# Antibody Fv substitutions against UPF0235 protein DDG59_06610

The target is the bacterial UPF0235 protein DDG59_06610.

Target sequence: MTMRTERKFHDSSGGTAFVVRVVPKSARNEVAELMSDGTVRIHLTAPPVEGKANRQLIEFLADLFQVKASRVAILAGEKSKEKIISVEGLSPTAVEKILRDNIRDK

Starting Fv, with VH and VL each numbered sequentially: VH: QVQLVQSGAEVKKPGASVKVSCKASGYTSTRGPIQWVRQAPGQGLEWMGEIYLHTGMTEYTENFKDRVTMTRDTSTSTVYMELSSLRSEDTAVYYCARPLGYSSSSPLTVVWGQGTLVTVSS VL: DIQMTQSPSSLSASVGDRVTITCGASENILDFLNWYQQKPGKAPKLLIYGADDLADGVPSRFSGSGSGTDFTLTISSLQPEDFATYYCQNTYYGKYTFGQGTKVEIK

Predicted structure:
Amino acid sequence: MTMRTERKFHDSSGGTAFVVRVVPKSARNEVAELMSDGTVRIHLTAPPVEGKANRQLIEFLADLFQVKASRVAILAGEKSKEKIISVEGLSPTAVEKILRDNIRDK
Amino acid sequence: QVQLVQSGAEVKKPGASVKVSCKASGYTSTRGPIQWVRQAPGQGLEWMGEIYLHTGMTEYTENFKDRVTMTRDTSTSTVYMELSSLRSEDTAVYYCARPLGYSSSSPLTVVWGQGTLVTVSS
Amino acid sequence: DIQMTQSPSSLSASVGDRVTITCGASENILDFLNWYQQKPGKAPKLLIYGADDLADGVPSRFSGSGSGTDFTLTISSLQPEDFATYYCQNTYYGKYTFGQGTKVEIK
Repeated sequence: MTMRTERKFHDSSGGTAFVVRVVPKSARNEVAELMSDGTVRIHLTAPPVEGKANRQLIEFLADLFQVKASRVAILAGEKSKEKIISVEGLSPTAVEKILRDNIRDK
Repeated sequence: QVQLVQSGAEVKKPGASVKVSCKASGYTSTRGPIQWVRQAPGQGLEWMGEIYLHTGMTEYTENFKDRVTMTRDTSTSTVYMELSSLRSEDTAVYYCARPLGYSSSSPLTVVWGQGTLVTVSS
Repeated sequence: DIQMTQSPSSLSASVGDRVTITCGASENILDFLNWYQQKPGKAPKLLIYGADDLADGVPSRFSGSGSGTDFTLTISSLQPEDFATYYCQNTYYGKYTFGQGTKVEIK
């Protein structure tokens, strides 16, 4: 269970892809945890209805990464709480640094 | 309002080191990077690297990675840039800069320190 | 590394003129480009980010355009306070390379 070598932040055609697990209807939007398998757990206030959580996720990540919303896309899992996200124009190292900088204090 | 206040001008001899401080105040968050940019007299801007005040994570350009060290003190909201093995071409004004958060309702801005002149002469 | 080349190196213009400055990147940087203004003895000031977005408090006479490798900063009607040196900066992939600068002087 400790050997997940390829689920981290992936260099993807001029950007980075990574896995997000969304927890909707939370008290605030935040990066809650960087899980041991490389999945990023993100809390969102939006309910899980009619794409509201997906729109909020894209906007939250765009703000976090300081990029235009058009640079953030859901590549897979639009209807799932686990999604594959891409961010154009940022390296895997940059994405990881920004995510770790913004992890909530426990 | 966020302000960045840098340490005063320094005069150094070749081979020495210099350590410049940059203190953040105002709506102080420990999150986000503080970046360092230098400018030699009559020359353009040169990005040196960055440090995250919260985590201490750094990144340096290739030109500086062997001579620059950035550190931070979260208790005083201060970052430091130390440049070693100084040469005359390191004579420059050194700036710290902090991008303030972009949001869907707020355009980006960047806060700059006032600059620190470092003169390297024999 | 990505090289940023500005043109022209300097220009002279009159108040009211339309001023255009170009910036070329050695590789495709999408729209990851900033423009800065710097006056003598002062720190730089962000004008444009993401190739075409105005930074906070920047007058609407400033605009940016372009994507890929070719970028333009335009001042639609030059004002006396616009005397400065202008720099483009690549921000693609965490590579923060500046152009060499363009000095704008009054005629």

All structures and binding effects are model predictions, and experiments might show otherwise.

## CDR-H2 and CDR-L3

Round 1 evaluates VH E59Q, at a CDR-H2 glutamate that forms a salt bridge with target Lys97. The variant is predicted to be a far looser binder than the starting design, which remains the incumbent. No reliable pose emerges. Glutamine keeps the size but drops the charge, so the ion pair probably matters.

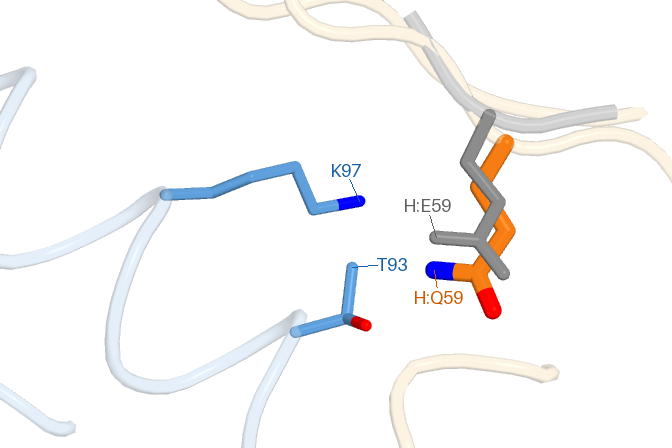
VH E59Q (old side chain gray, new orange) is laid onto the incumbent's pose beside target Thr93 and Lys97 (blue). Each close-up shows one of several predicted models, with close polar atoms joined by dashes; the discussion ignores those that don't recur across predictions.

Round 2 scores VL Y92L/Y93G. Tyr92 hydrogen-bonds to the backbone of target Gly14 and rests on Gly89. Tyr93 hydrogen-bonds to target Asp11, covers Gly14, Gly15 and Gly89 through Ser91, and pairs its backbone with Gly89. The verdict is a large predicted loss, and placement becomes uncertain. Glycines expose backbone that flat rings cover well, so removing both rings may be the cause.

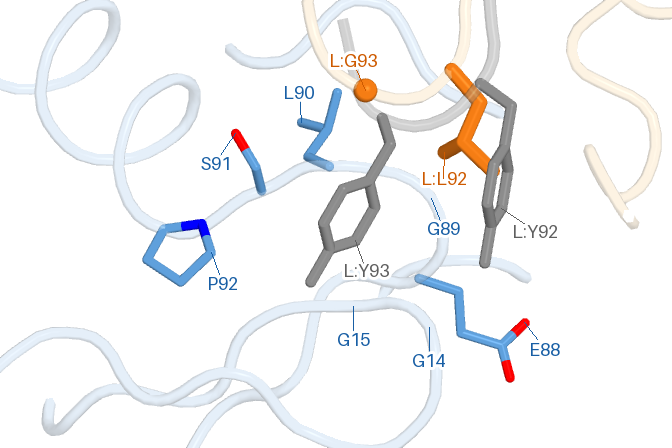
VL Y92L/Y93G is overlaid on the incumbent's pose near target Gly14, Gly15 and Gly89.

Round 3 combines VH M57W/VL Y93T, replacing a methionine that lies against target Lys97 and Arg100 and the tyrosine over Gly89. The complex is predicted to bind far less tightly than the incumbent, and its geometry is unresolved. Tryptophan may crowd the helix, or threonine may cover too little surface.

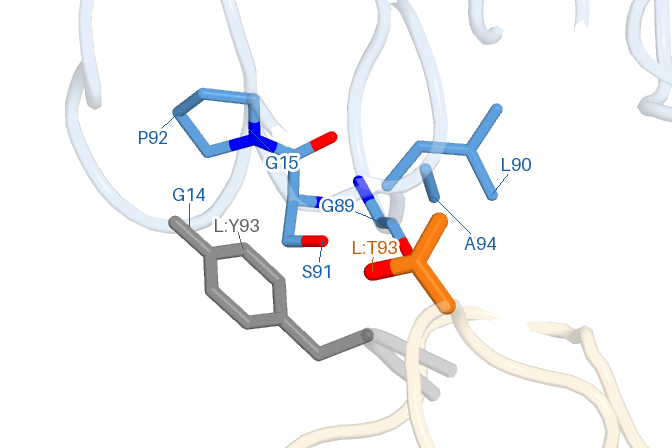
VL Y93T is overlaid on the incumbent's pose near target Gly14, Gly89 and Ser91.

In round 4, VH T55Y replaces a threonine resting against target Asp101. The resulting binder is predicted to be much looser than the incumbent. It has no dependable pose, possibly because this part of CDR-H2 has no room for a ring.

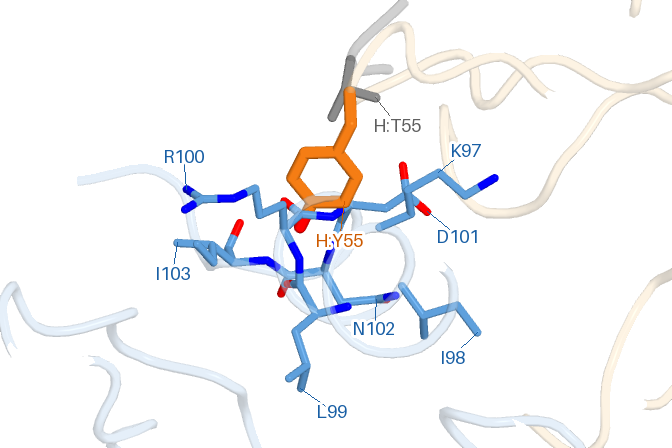
VH T55Y is superimposed on the incumbent's pose near target Arg100 and Asp101.

## CDR-H1

Round 5 scores VH G32E, at a glycine whose backbone hydrogen-bonds to target Asp101. The verdict is a large predicted loss. The Fv cannot be placed with confidence. Glutamate adds bulk and a like charge near the aspartate, and either could disrupt the close backbone approach.

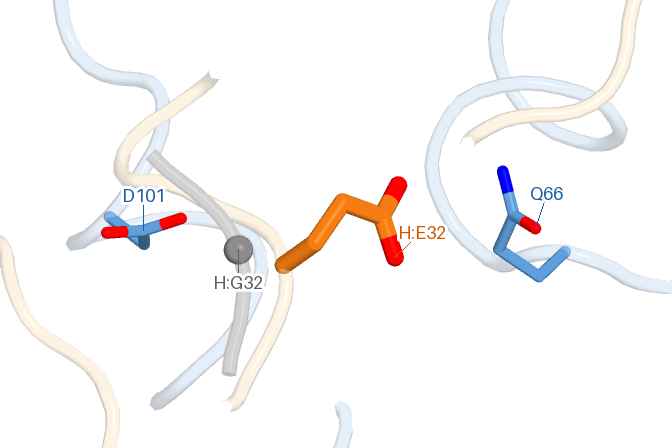
VH G32E is superimposed on the incumbent's pose with target Gln66 and Asp101.

Round 6 introduces VH T30Y, where threonine only grazes target Asp101. The modelled complex binds far less tightly than the incumbent and has no well-defined arrangement. So slight an original contact does not explain the result.

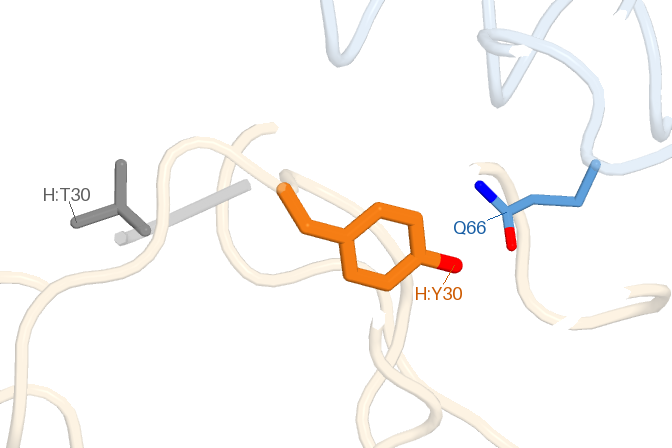
VH T30Y is superimposed on the incumbent's pose with target Gln66.

## CDR-L2 and CDR-L3

Round 7 evaluates VL D53T/Y92R. Asp53 forms a salt bridge with target Lys68, while Tyr92 contacts Gly14 and Gly89. The variant is predicted to be a far looser binder than the incumbent, with no trustworthy pose. An ion pair and an aromatic contact go together, so their effects cannot be separated.

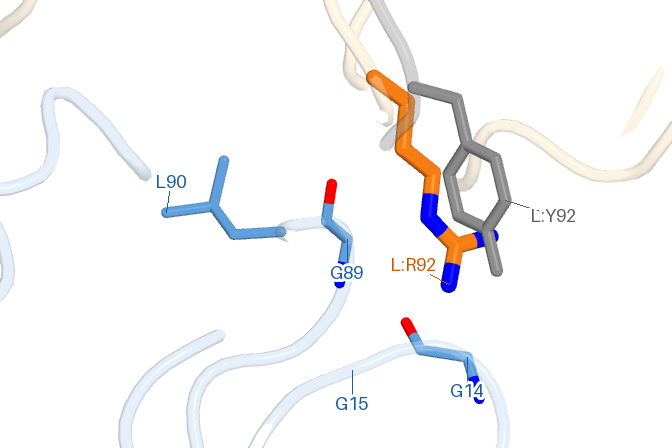
VL Y92R is laid onto the incumbent's pose near target Gly14 and Gly89.

Round 8 scores VL D53N alone, at the same partner of target Lys68. The verdict is a large predicted loss, and the binding mode is uncertain. Asparagine nearly matches aspartate in shape, which suggests that charge is needed here even though VL Asp31 and Asp52 also pair with that lysine.

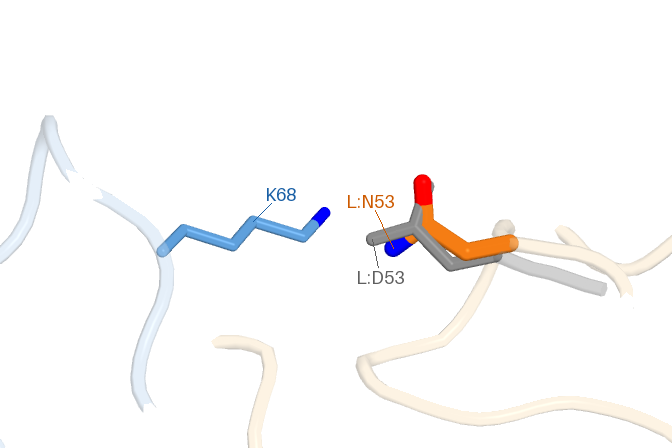
VL D53N is laid onto the incumbent's pose beside target Lys68.

Round 9 makes VL Y93D, at the tyrosine spanning target Asp11, Gly14 and Gly89. The complex is predicted to bind much less tightly than the incumbent, and no convincing pose is found. Aspartate probably offers too little packing surface and may repel Asp11.

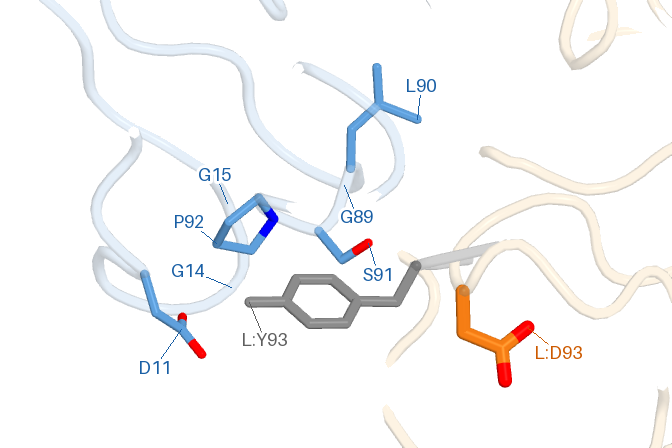
VL Y93D is laid onto the incumbent's pose near target Asp11, Gly14 and Gly89.

## CDR-H3 and the flanking loops

Round 10 evaluates VH Y102L, at a CDR-H3 tyrosine that leans on target Gln66. The resulting binder is predicted to be far looser than the incumbent, and its orientation is unsettled. Hydrophobicity alone appears insufficient at this polar patch, where a flat ring with a hydroxyl may fit better.

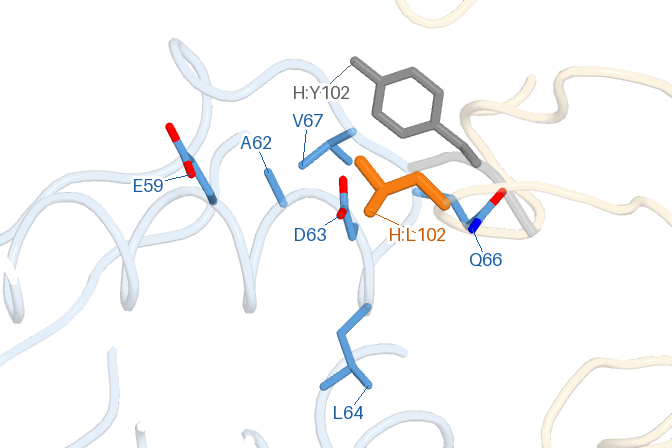
VH Y102L is overlaid on the incumbent's pose near target Asp63 and Gln66.

Round 11 scores VH G32S/T55Y, changing the glycine that hydrogen-bonds to target Asp101 and the threonine that rests on it. The verdict is a large predicted loss, without a reliable pose. T55Y is similarly costly alone, so the round says little about serine at position 32.

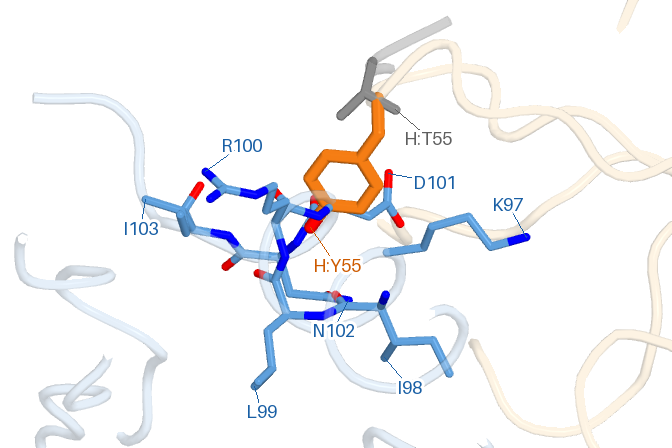
VH T55Y is overlaid on the incumbent's pose near target Arg100, Asp101 and Asn102.

Round 12 pairs VH Y102F/VL D53L, altering contacts with target Gln66 and Lys68, respectively. The modelled complex binds far less tightly than the incumbent and lacks a clear geometry. Losing the Asp53 charge could account for this, as in round 8, leaving the value of the tyrosine hydroxyl unknown.

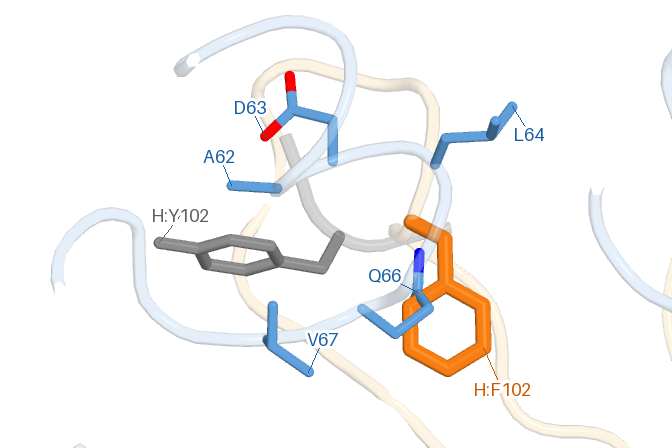
VH Y102F is superimposed on the incumbent's pose near target Asp63 and Gln66.

Round 13 evaluates VH Y102K/VL D53Y, at the same partners of target Gln66 and Lys68. The variant is predicted to be a much looser binder than the incumbent, still the starting design. Its placement is again doubtful. Removing either the ring or the charge may suffice, judging from rounds 10 and 8.

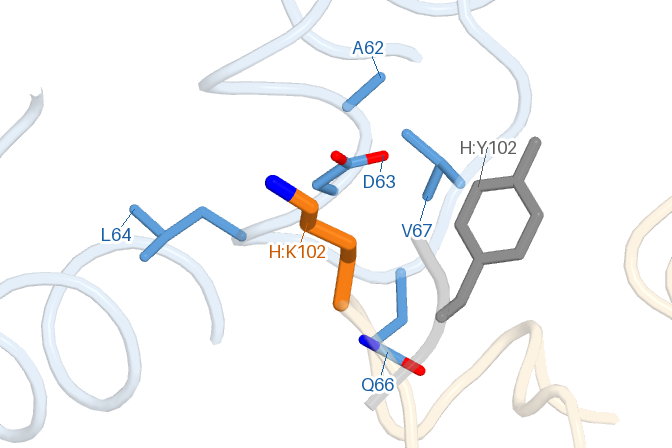
VH Y102K is superimposed on the incumbent's pose near target Asp63 and Gln66.

## Loops facing target Asp101, Lys68 and Gly89

Round 14 scores VH H54R, at a CDR-H2 histidine that lies against target Asp101 and hydrogen-bonds to its backbone. The verdict is a predicted gain, and the variant becomes the incumbent. Arg54 hydrogen-bonds to the backbones of target Asp101 and Ile103 and forms a salt bridge with Asp105. Its length and positive charge probably suit the exposed carbonyls and acidic side chain at the end of this helix.

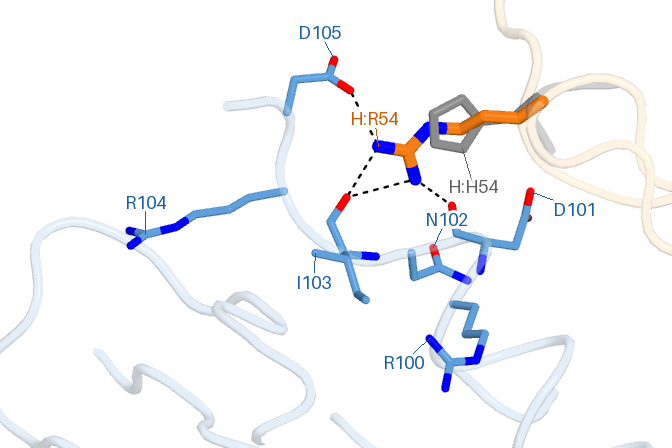
VH H54R is shown with target Asp101, Ile103 and Asp105.

Round 15 adds VH T55S/VL G50N. In the incumbent, Thr55 only brushes target Arg100 and Asp101, and the Gly50 backbone hydrogen-bonds to Lys68. The complex is predicted to bind more tightly than the incumbent, and both substitutions carry forward. Ser55 has no persistent target contact. Asn50 hydrogen-bonds to the backbone of target Gln66 and lies against Lys68, while VH Met57 picks up Glu96. The added amide plausibly helps by engaging exposed loop backbone, but neither substitution is tested alone.

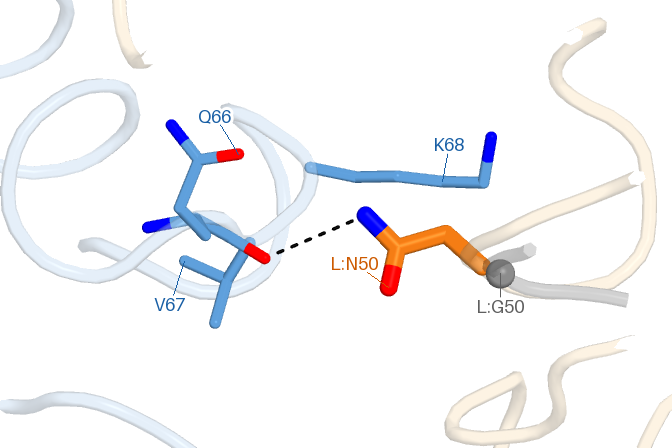
VL G50N is shown with target Gln66, Val67 and Lys68.

Round 16 evaluates VH P99T/VL Y93W. Pro99 has no lasting target contact. Tyr93 hydrogen-bonds to target Asp11, covers Gly14 and Gly89 through Ser91, and makes backbone hydrogen bonds to Gly89 and Ser91. The resulting binder is predicted to be tighter than the incumbent, and both substitutions are kept. Trp93 trades the Asp11 hydrogen bond for packing, adds Gly15 and retains the other contacts. Thr99 grazes target Gln66, which VH Leu108 now also contacts, and VH Met57 loses Glu96. A broader ring may cover the glycine-rich patch better, or replacing proline may let CDR-H3 settle; the credit cannot be divided.

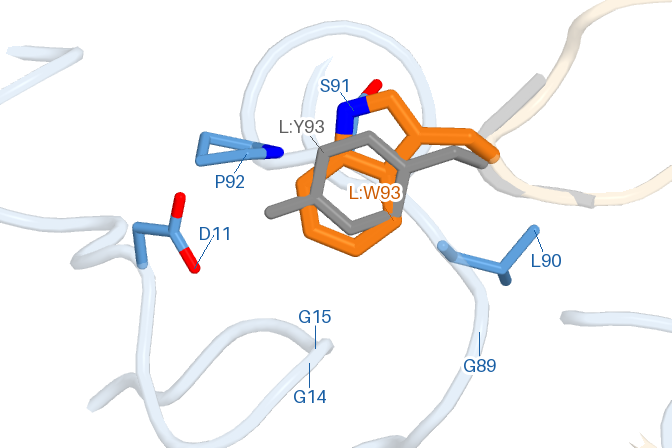
VL Y93W is shown with target Asp11, Gly14, Gly15 and Gly89 through Ser91.

## The interface as a whole

The best design carries VH H54R/T55S/P99T and VL G50N/Y93W. It is predicted to bind far more tightly than the starting Fv, with a confidently modelled interface.

Final Fv: VH: QVQLVQSGAEVKKPGASVKVSCKASGYTSTRGPIQWVRQAPGQGLEWMGEIYLRSGMTEYTENFKDRVTMTRDTSTSTVYMELSSLRSEDTAVYYCARTLGYSSSSPLTVVWGQGTLVTVSS VL: DIQMTQSPSSLSASVGDRVTITCGASENILDFLNWYQQKPGKAPKLLIYNADDLADGVPSRFSGSGSGTDFTLTISSLQPEDFATYYCQNTYWGKYTFGQGTKVEIK

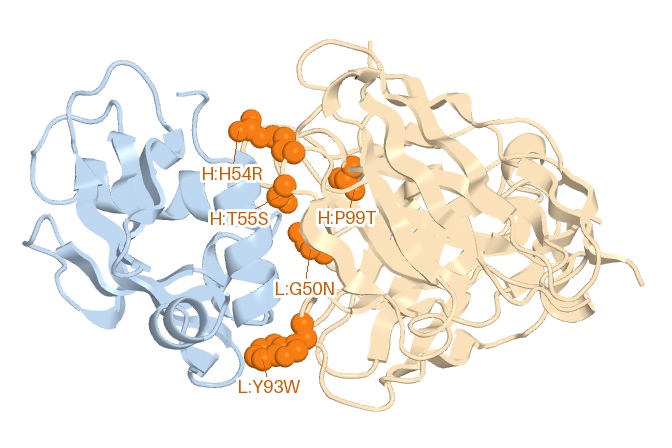
The final complex shows the target in pale blue, the Fv in pale orange and the substituted side chains as orange spheres.

The predictions favor matching charges at three sites. Target Lys97 takes VH Glu50 and Glu59, and target Lys68 takes VL Asp52 and Asp53, with VL Asp31 bridging to nearby Arg71. Target Asp105 and the adjacent backbone suit arginine at VH 54, which holds contacts initially made by VH Arg31.

The target surface around Gly14 and Gly89 favors aromatic cover from VL Phe32, Tyr92 and a large ring at VL 93, tryptophan in the best design. Near target Asp63 and Gln66, the predictions favor retaining VH Tyr102 alongside the hydrogen-bonding VH Ser104, and they accommodate asparagine at VL 50. Around target Asp101, they favor glycine at VH 32 and small side chains at VH 30 and 55.

The predictions argue against neutralizing VH Glu59 or VL Asp53, even with the matching amide, and against tyrosine at VH 30 or 55, glutamate at VH 32, leucine at VH 102 and a short or acidic side chain at VL 93.